# Interface mutations in a minibinder against a Chryseobacterium DUF2059 protein

The target is a DUF2059 domain-containing protein from Chryseobacterium, possibly a single domain of it.

Target sequence: MRKLTIIVSLFAGTFAFSQASEAKVRELIKITGADKMAIAGMQQSIPEIKKESPNISDEFWSEFMAEVTTDRITEMYIPIYSKYYTESEVDELIRFYKSPIGQKTLAVLPTIMKESVEAGQKMGREITIKVKEKLDKKAGYQSPPPPMPEKNK

The starting design, a 67-residue minibinder, has the sequence: SLLAYQAQQLAIKIFLARIIEMVVEMQAARGEDGEEVIERARRKFRRMREEAERALDELEEIAREMQ

Co-folded model of the target and the binder:
């Protein structure tokens, strides 16, 4: 009995080291707000999607989003995270996100993304103008076709 | 990371497009009029989903190359 108990404990310990537990993944999701970010991302995307699907009512989207709870999102994430992360890797992530730099990362990432989109749009406009000018000059700068051969007589 | 954030946005797009495909399929099953309109919508959102899936595959490849 005691020896069998020890063997079972060793196997359980080995399994815990190789795959992240539900409890640890829940903690990571809570600390990062991954569940809330997924819901916010969906809510942010819906206005554009509605333009593309006017036959789907506002009431449908309201009721759909009411069903998308943080609990449902978390339950969806748990087996996915456990597939790719060990318990110790999740512990490292939790430790990072609890640290001052981890907290800063969570706080500033949405702002960095917004500013990056705006900066990219500005760069894209500038590049577009430059490329259009280059192509317009090529179309107008091509050497005239050679004169048709003329026979001198 | 910025890559992970972009992948999440694509995953959301795929998910929402799939929801719309399901709604359109239910509308078609109920025999709602505008059969051509429903079929056009179905093709549109399937294409949108497939494009986002390909973009996500490309991001996954980029992530592997950074390893």
């Amino acid at each position: 009995m005691r020896k069998l108990t020890i063997i079972v404990s060793l196997f359980a310990g080995t399994f815990a080291f190789s795959q992240a537990s539900e409890a640890k993944v829940r903690e990571l999701i809570k600390i990062t707000g991954a569940d809330k970010m997924a819901i916010a991302g969906m809510q942010q995307s819906i206005p554009e999607i509605k333009k593309e699907s006017p036959n789907i009512s506002d009431e449908f989207w309201s009721e759909f989003m009411a069903e998308v709870t943080t609990d449902r999102i978390t339950e969806m994430y748990i087996p996915i995270y456990s597939k790719y992360y060990t318990e110790s890797e999740v512990d490292e992530l939790i430790r990072f996100y609890k640290s001052p730099i981890g907290q800063k990362t969570l706080a500033v990432l949405p702002t960095i993304m917004k500013e990056s989109v705006e900066a990219g749009q500005k760069m894209g406009r500038e590049i577009t103008i430059k490329v259009k000018e280059k192509l317009d000059k090529k179309a107008g700068y091509q050497s005239p076709p050679p004169p048709m051969p003329e026979k001198n007589k | 990371s910025l890559l992970a954030y972009q992948a999440q946005q694509l995953a959301i797009k795929i998910f929402l497009a799939r929801i719309i495909e399901m709604v359109v399929e239910m509308q078609a099953a109920r025999g709602e009029d505008g059969e051509e309109v429903i079929e056009r919508a179905r093709r549109k959102f399937r294409r949108m989903r497939e494009e986002a899936e390909r973009a996500l595959d490309e991001l996954e490849e980029i992530a592997r190359e950074m390893q």

The site is largely helical. Target Met42, Ile49, Phe60, Trp61 and Phe64 offer a hydrophobic surface, accompanied by Glu52 and a loop bearing Ser53, Asn55 and Ile56. The binder's first helix runs from target Met113 across this surface to the loop, while its second meets the region around target Glu52. All structures and binding effects described here are computed, and none has been measured.

(1) Lys13→Leu replaces a first-helix residue that has no persistent target contact. The variant is predicted to underperform the starting design by a wide margin. No reliable bound arrangement emerges, a result that the original contacts do not explain.

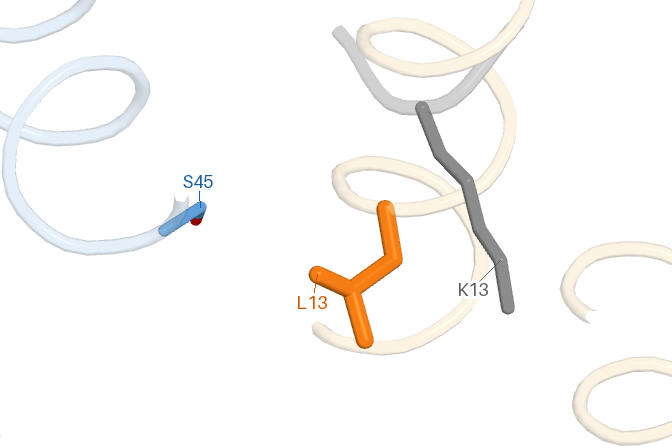
Lys13→Leu near target Ser45, with the old side chain in gray, the new one in orange and the target residue in blue. Dashes in these pictures mark polar contacts in a single prediction; some don't hold up in repeat predictions, and the text doesn't count them.

(2) Val23→Ser alters a first-helix residue resting against target Ile56 and Phe60. The mutation is expected to lower affinity sharply. The binder can no longer be placed with confidence, plausibly because a small hydroxyl side chain suits these nonpolar partners poorly.

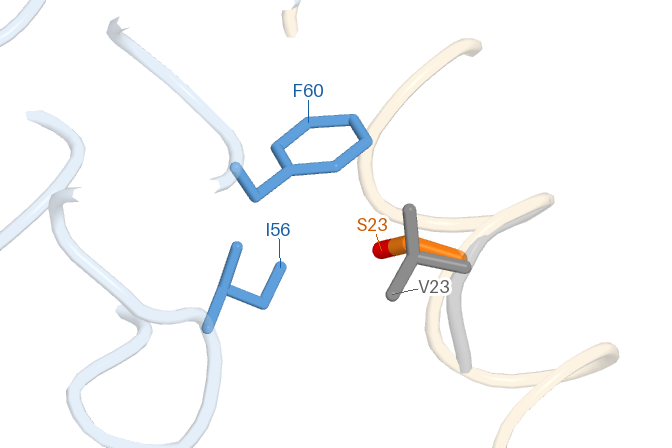
Val23→Ser superimposed on the earlier design's pose, with target Ile56 and Phe60.

(3) Asp33→Tyr changes a residue in the binder's loop that makes no lasting contact. According to the model, it likely enhances binding greatly. Tyr33 lies against target Asn55, and its broad ring may cover surface that aspartate cannot reach. Binder Ile19 also gains target Trp61, while binder Tyr5 loses target Leu109. This variant becomes the running best.

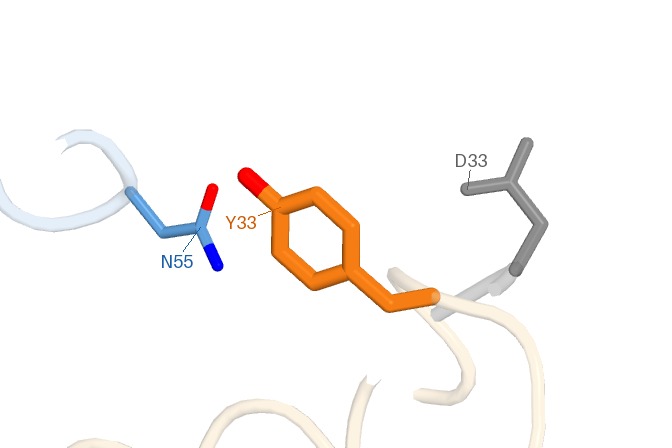
Asp33→Tyr beside target Asn55.

(4) Leu2→Pro + Val37→Ser changes an N-terminal contact with target Met113 and a second-helix residue without a regular partner. Once both mutations are made, the predicted interaction is preserved. Pro2 only grazes target Met113, as Ser37 does target Asn55, suggesting that the leucine's packing is dispensable. Neither mutation is kept.

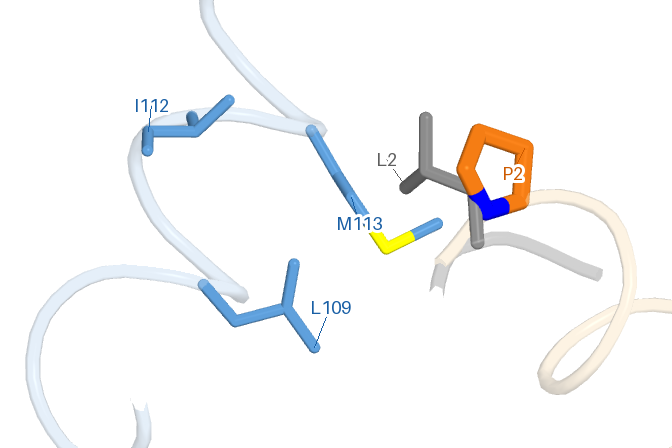
Leu2→Pro with target Leu109, Ile112 and Met113.

(5) Gln8→Val replaces a first-helix residue that brushes target Ala34, Met37, Ala38 and Tyr77. It is predicted to be detrimental to binding and is set aside. Val8 holds no consistent contact, although binder Gln6 now meets target Met113. Valine's shorter reach or lower helix propensity may be responsible.

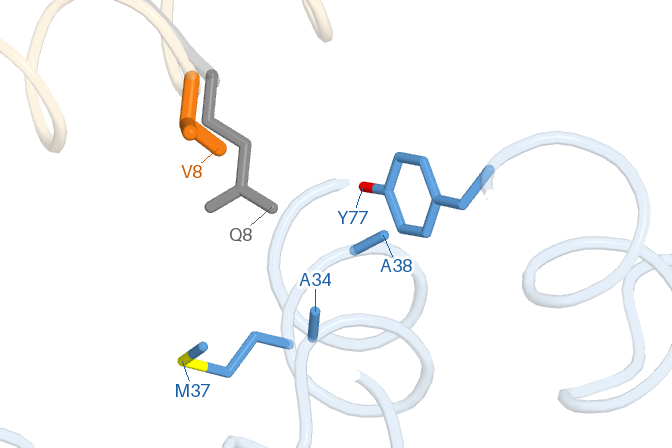
Gln8→Val with target Ala34, Met37, Ala38 and Tyr77.

(6) Lys44→Arg exchanges a second-helix residue that engages target Glu52 through packing, a salt bridge and a hydrogen bond to its backbone. In the model, the variant performs like the running best. Arg44 scarcely reaches the glutamate, so these probably exposed polar interactions seem to add little. Lysine stays.

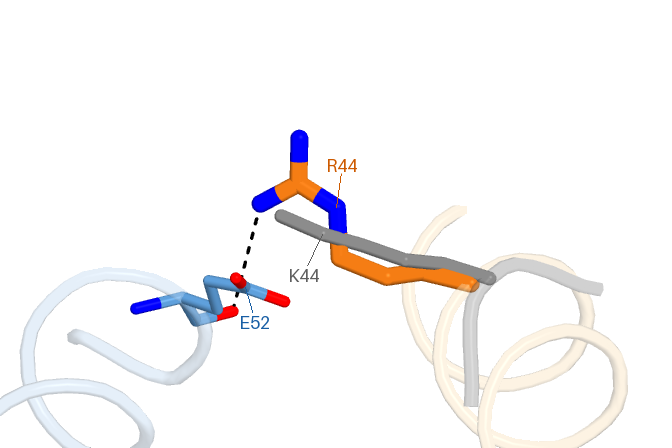
Lys44→Arg beside target Glu52.

(7) Leu2→Tyr + Ile12→Arg alters the contact with target Met113 and a first-helix residue seated on target Gly41 and Met42. The pair is expected to lower affinity and is dropped. Tyr2 disengages, while Arg12 keeps both partners and hydrogen-bonds to the glycine backbone. Placing a charge on this nonpolar patch may be costly, but neither mutation is tested alone.

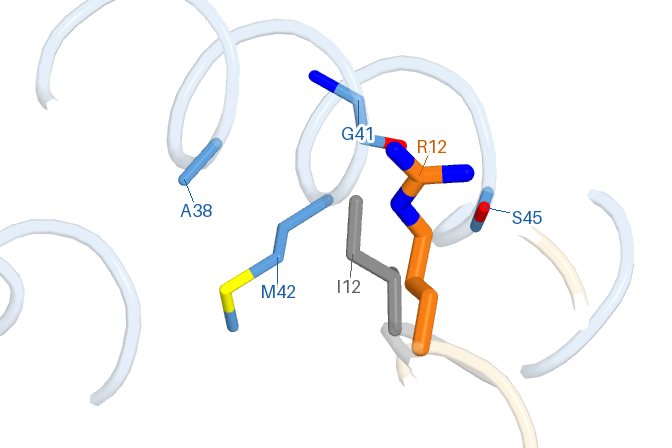
Ile12→Arg with target Ala38, Gly41, Met42 and Ser45.

(8) Ile20→Ala + Lys44→Arg shortens a first-helix residue touching target Ile49, Ser53, Ile56 and Trp61, and again replaces the partner of target Glu52. With both in place, the modelled interaction is strengthened. Ala20 retains only target Trp61, and Arg44 rests on target Glu52. Binder Phe45 gains target Ile49 and Ile56, and binder Lys13 forms a salt bridge with target Glu48. Since Lys44→Arg alone is neutral, alanine probably supplies the gain, perhaps by letting the helices settle closer to the target. Both mutations are carried forward.

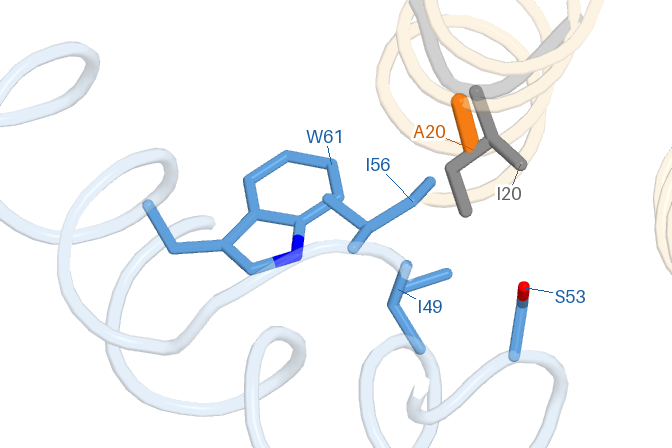
Ile20→Ala with target Ile49, Ser53, Ile56 and Trp61.

(9) Ala20→Trp + Phe45→Lys changes the neighbor of target Trp61 and a second-helix residue contacting target Ile49, Glu52, Ser53 and Ile56. The combination is predicted to be severely detrimental. No dependable complex is obtained. Crowding at position 20, charge at position 45, or both could account for this.

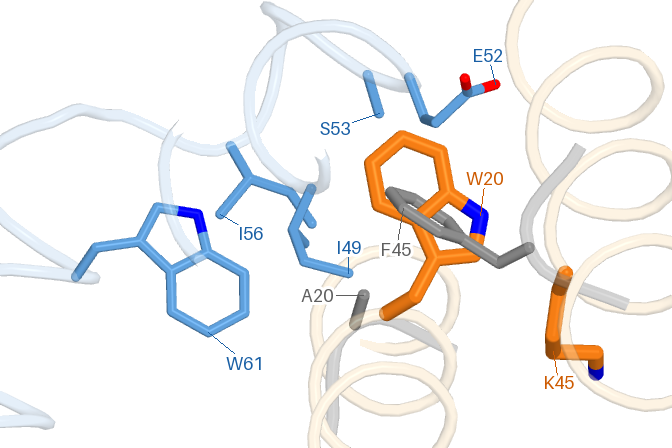
Ala20→Trp + Phe45→Lys superimposed on the earlier design's pose, with target Ile49, Glu52, Ser53, Ile56 and Trp61.

(10) Leu2→Phe enlarges the side chain lying on target Met113. The variant is computed to perform like the running best and is not adopted. Phenylalanine keeps the same partner, consistent with a peripheral position where extra bulk offers little.

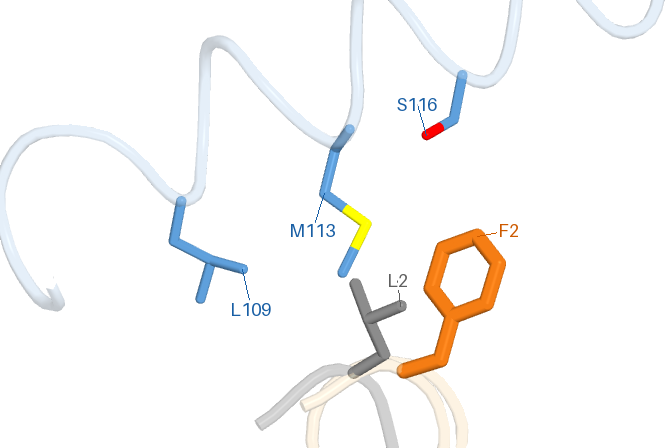
Leu2→Phe with target Leu109, Met113 and Ser116.

(11) Tyr33→Asn + Phe45→Arg removes two rings. The first covers target Asn55 and hydrogen-bonds to its backbone, and the second touches target Ile49, Glu52, Ser53 and Ile56. The pair is expected to lower affinity greatly. Asn33 makes only glancing contact, while Arg45 hydrogen-bonds to target Ser53 and the Glu52 backbone and forms a salt bridge with that glutamate, but loses both isoleucines. The new polar bonds apparently cannot replace the lost packing, though each mutation's share is unknown.

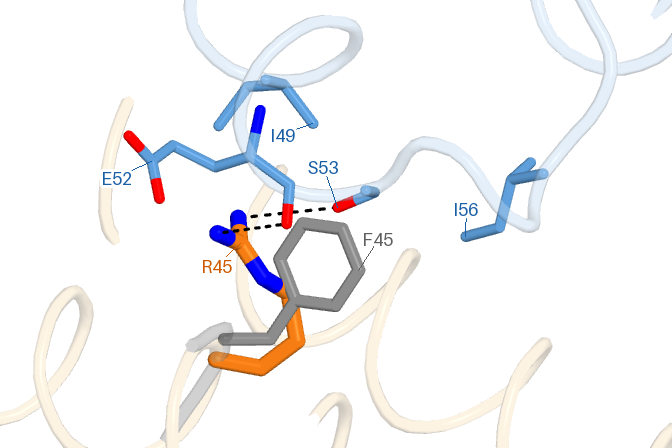
Phe45→Arg with target Ile49, Glu52, Ser53 and Ile56.

(12) Phe45→Leu alone replaces the same ring against target Ile49, Glu52, Ser53 and Ile56. The model indicates that it likely enhances binding. Leu45 retains only target Ser53, while binder Val24 gains target Ile56. A smaller side chain that remains nonpolar may let the target loop fit more snugly. This variant becomes the running best.

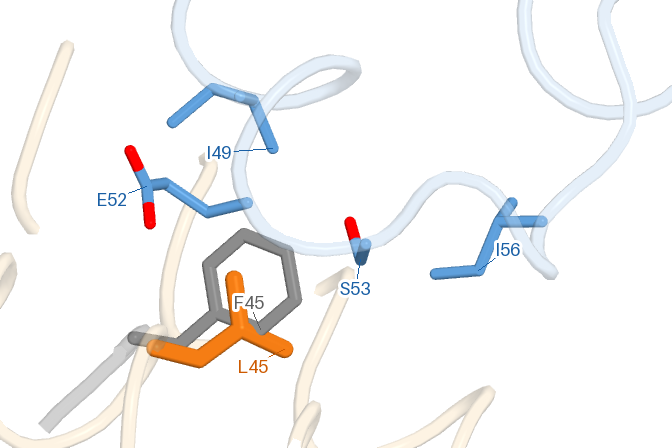
Phe45→Leu with target Ile49, Glu52, Ser53 and Ile56.

(13) Arg44→His replaces a residue that now both leans on target Glu52 and forms a salt bridge with it. After this mutation, the predicted interaction is preserved. His44 keeps the packing and makes a hydrogen bond instead, while binder Tyr5 loses target Met113. A full positive charge appears unnecessary, although arginine is retained.

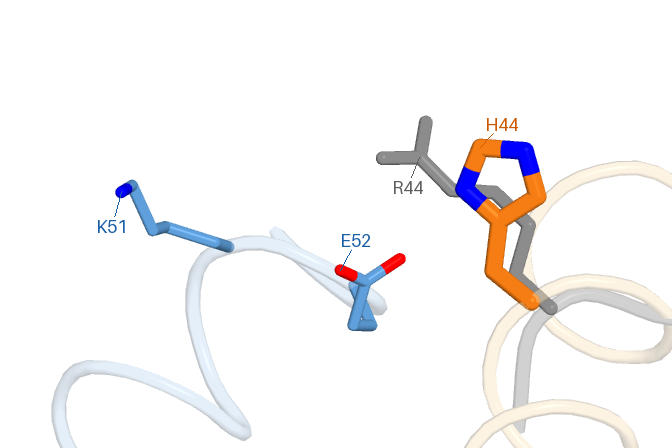
Arg44→His with target Lys51 and Glu52.

(14) Gln27→Glu alters a first-helix residue hydrogen-bonded to both the side chain and backbone of target Asn55. It is predicted to be neutral for binding and is not kept. Glutamate, lacking an amide donor, holds only the side-chain bond, which suggests that the backbone bond contributes little.

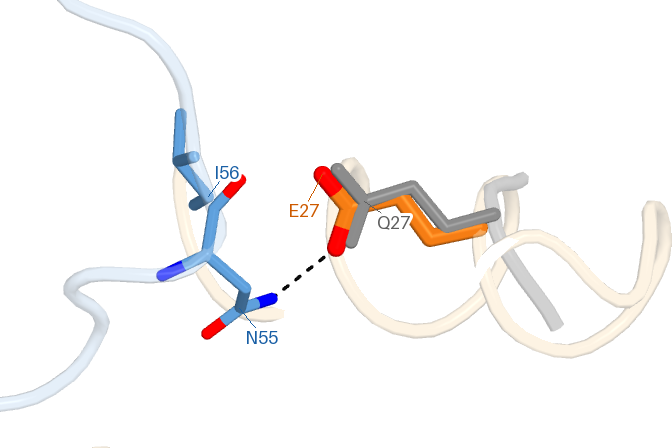
Gln27→Glu with target Asn55 and Ile56.

(15) Arg44→Lys restores the original residue at the salt bridge with target Glu52. The variant is predicted to match the running best, which stands. Lys44 touches the glutamate without bridging to it, again implying that the ion pair is optional.

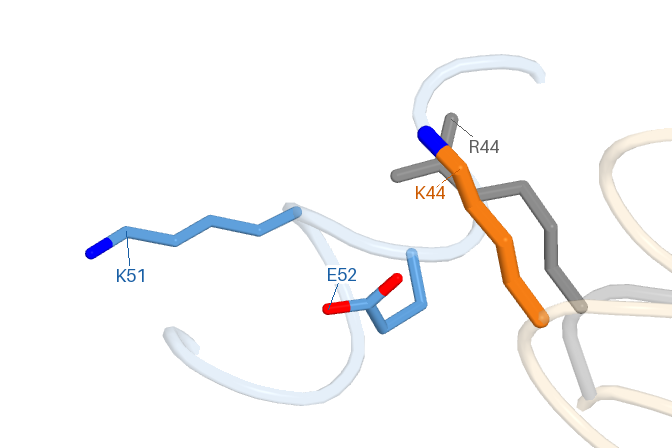
Arg44→Lys with target Lys51 and Glu52.

(16) Ala17→Val + Tyr33→His changes a first-helix residue skimming target Ile49 and the ring bound to target Asn55. The pair is expected to leave affinity intact and is not carried forward. Val17 now presses against the isoleucine, and His33 reproduces tyrosine's packing and backbone hydrogen bond, so another polar ring may suffice. Binder Gln8 gains a hydrogen bond to target Tyr77, while binder Leu16 loses target Ser45.

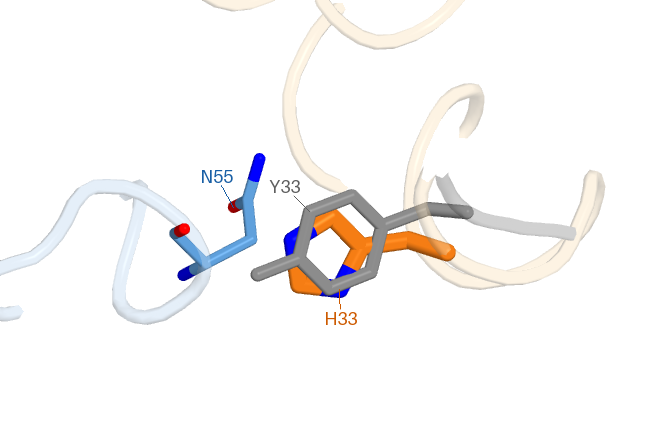
Tyr33→His beside target Asn55.

(17) Val37→Asn replaces a residue that by now sits against target Asn55. By the model's account, it likely has no effect on binding, and valine stays. Asn37 makes only slight contact, binder Gln27 and Tyr33 each lose a hydrogen bond to target Asn55, and binder Val24 leaves target Ile56. Binder Leu2 gains target Leu109, but the contacts do not clearly explain the tolerance.

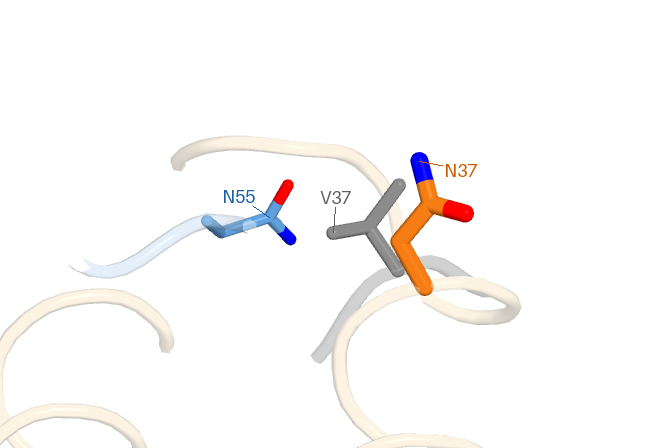
Val37→Asn beside target Asn55.

The best design overall is variant 12, which carries Ile20→Ala + Asp33→Tyr + Lys44→Arg + Phe45→Leu. Its interface is modelled with confidence, and it is predicted to bind far better than the starting design.

Final sequence: SLLAYQAQQLAIKIFLARIAEMVVEMQAARGEYGEEVIERARRRLRRMREEAERALDELEEIAREMQ

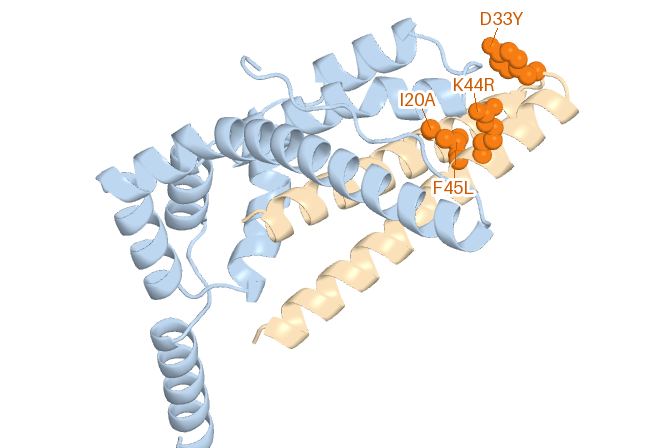
The final complex, with the target in pale blue, the binder in pale orange and the side chains that differ from the start as orange spheres.

Against this target, the predictions favor a nonpolar first-helix face, with binder Ile12, Phe15, Leu16, Ile19 and Val23 covering target Met42, Ile49, Ile56, Phe60, Trp61 and Phe64. Of these binder residues, only Val23 is tested alone. The predictions also favor a small residue at binder position 20, a medium-sized hydrophobic one at 45, and a hydrogen-bonding ring at 33 against target Asn55. Binder Gln8 and Lys13 are best retained, whereas positions 2, 27, 37 and 44 allow some variation. Serine at 23 is disfavored, as, on the less certain evidence of paired mutations, are bulk at 20 and positive charge at 12 or 45. Overall, well-fitted packing appears to matter more to predicted binding than additional polar bonds.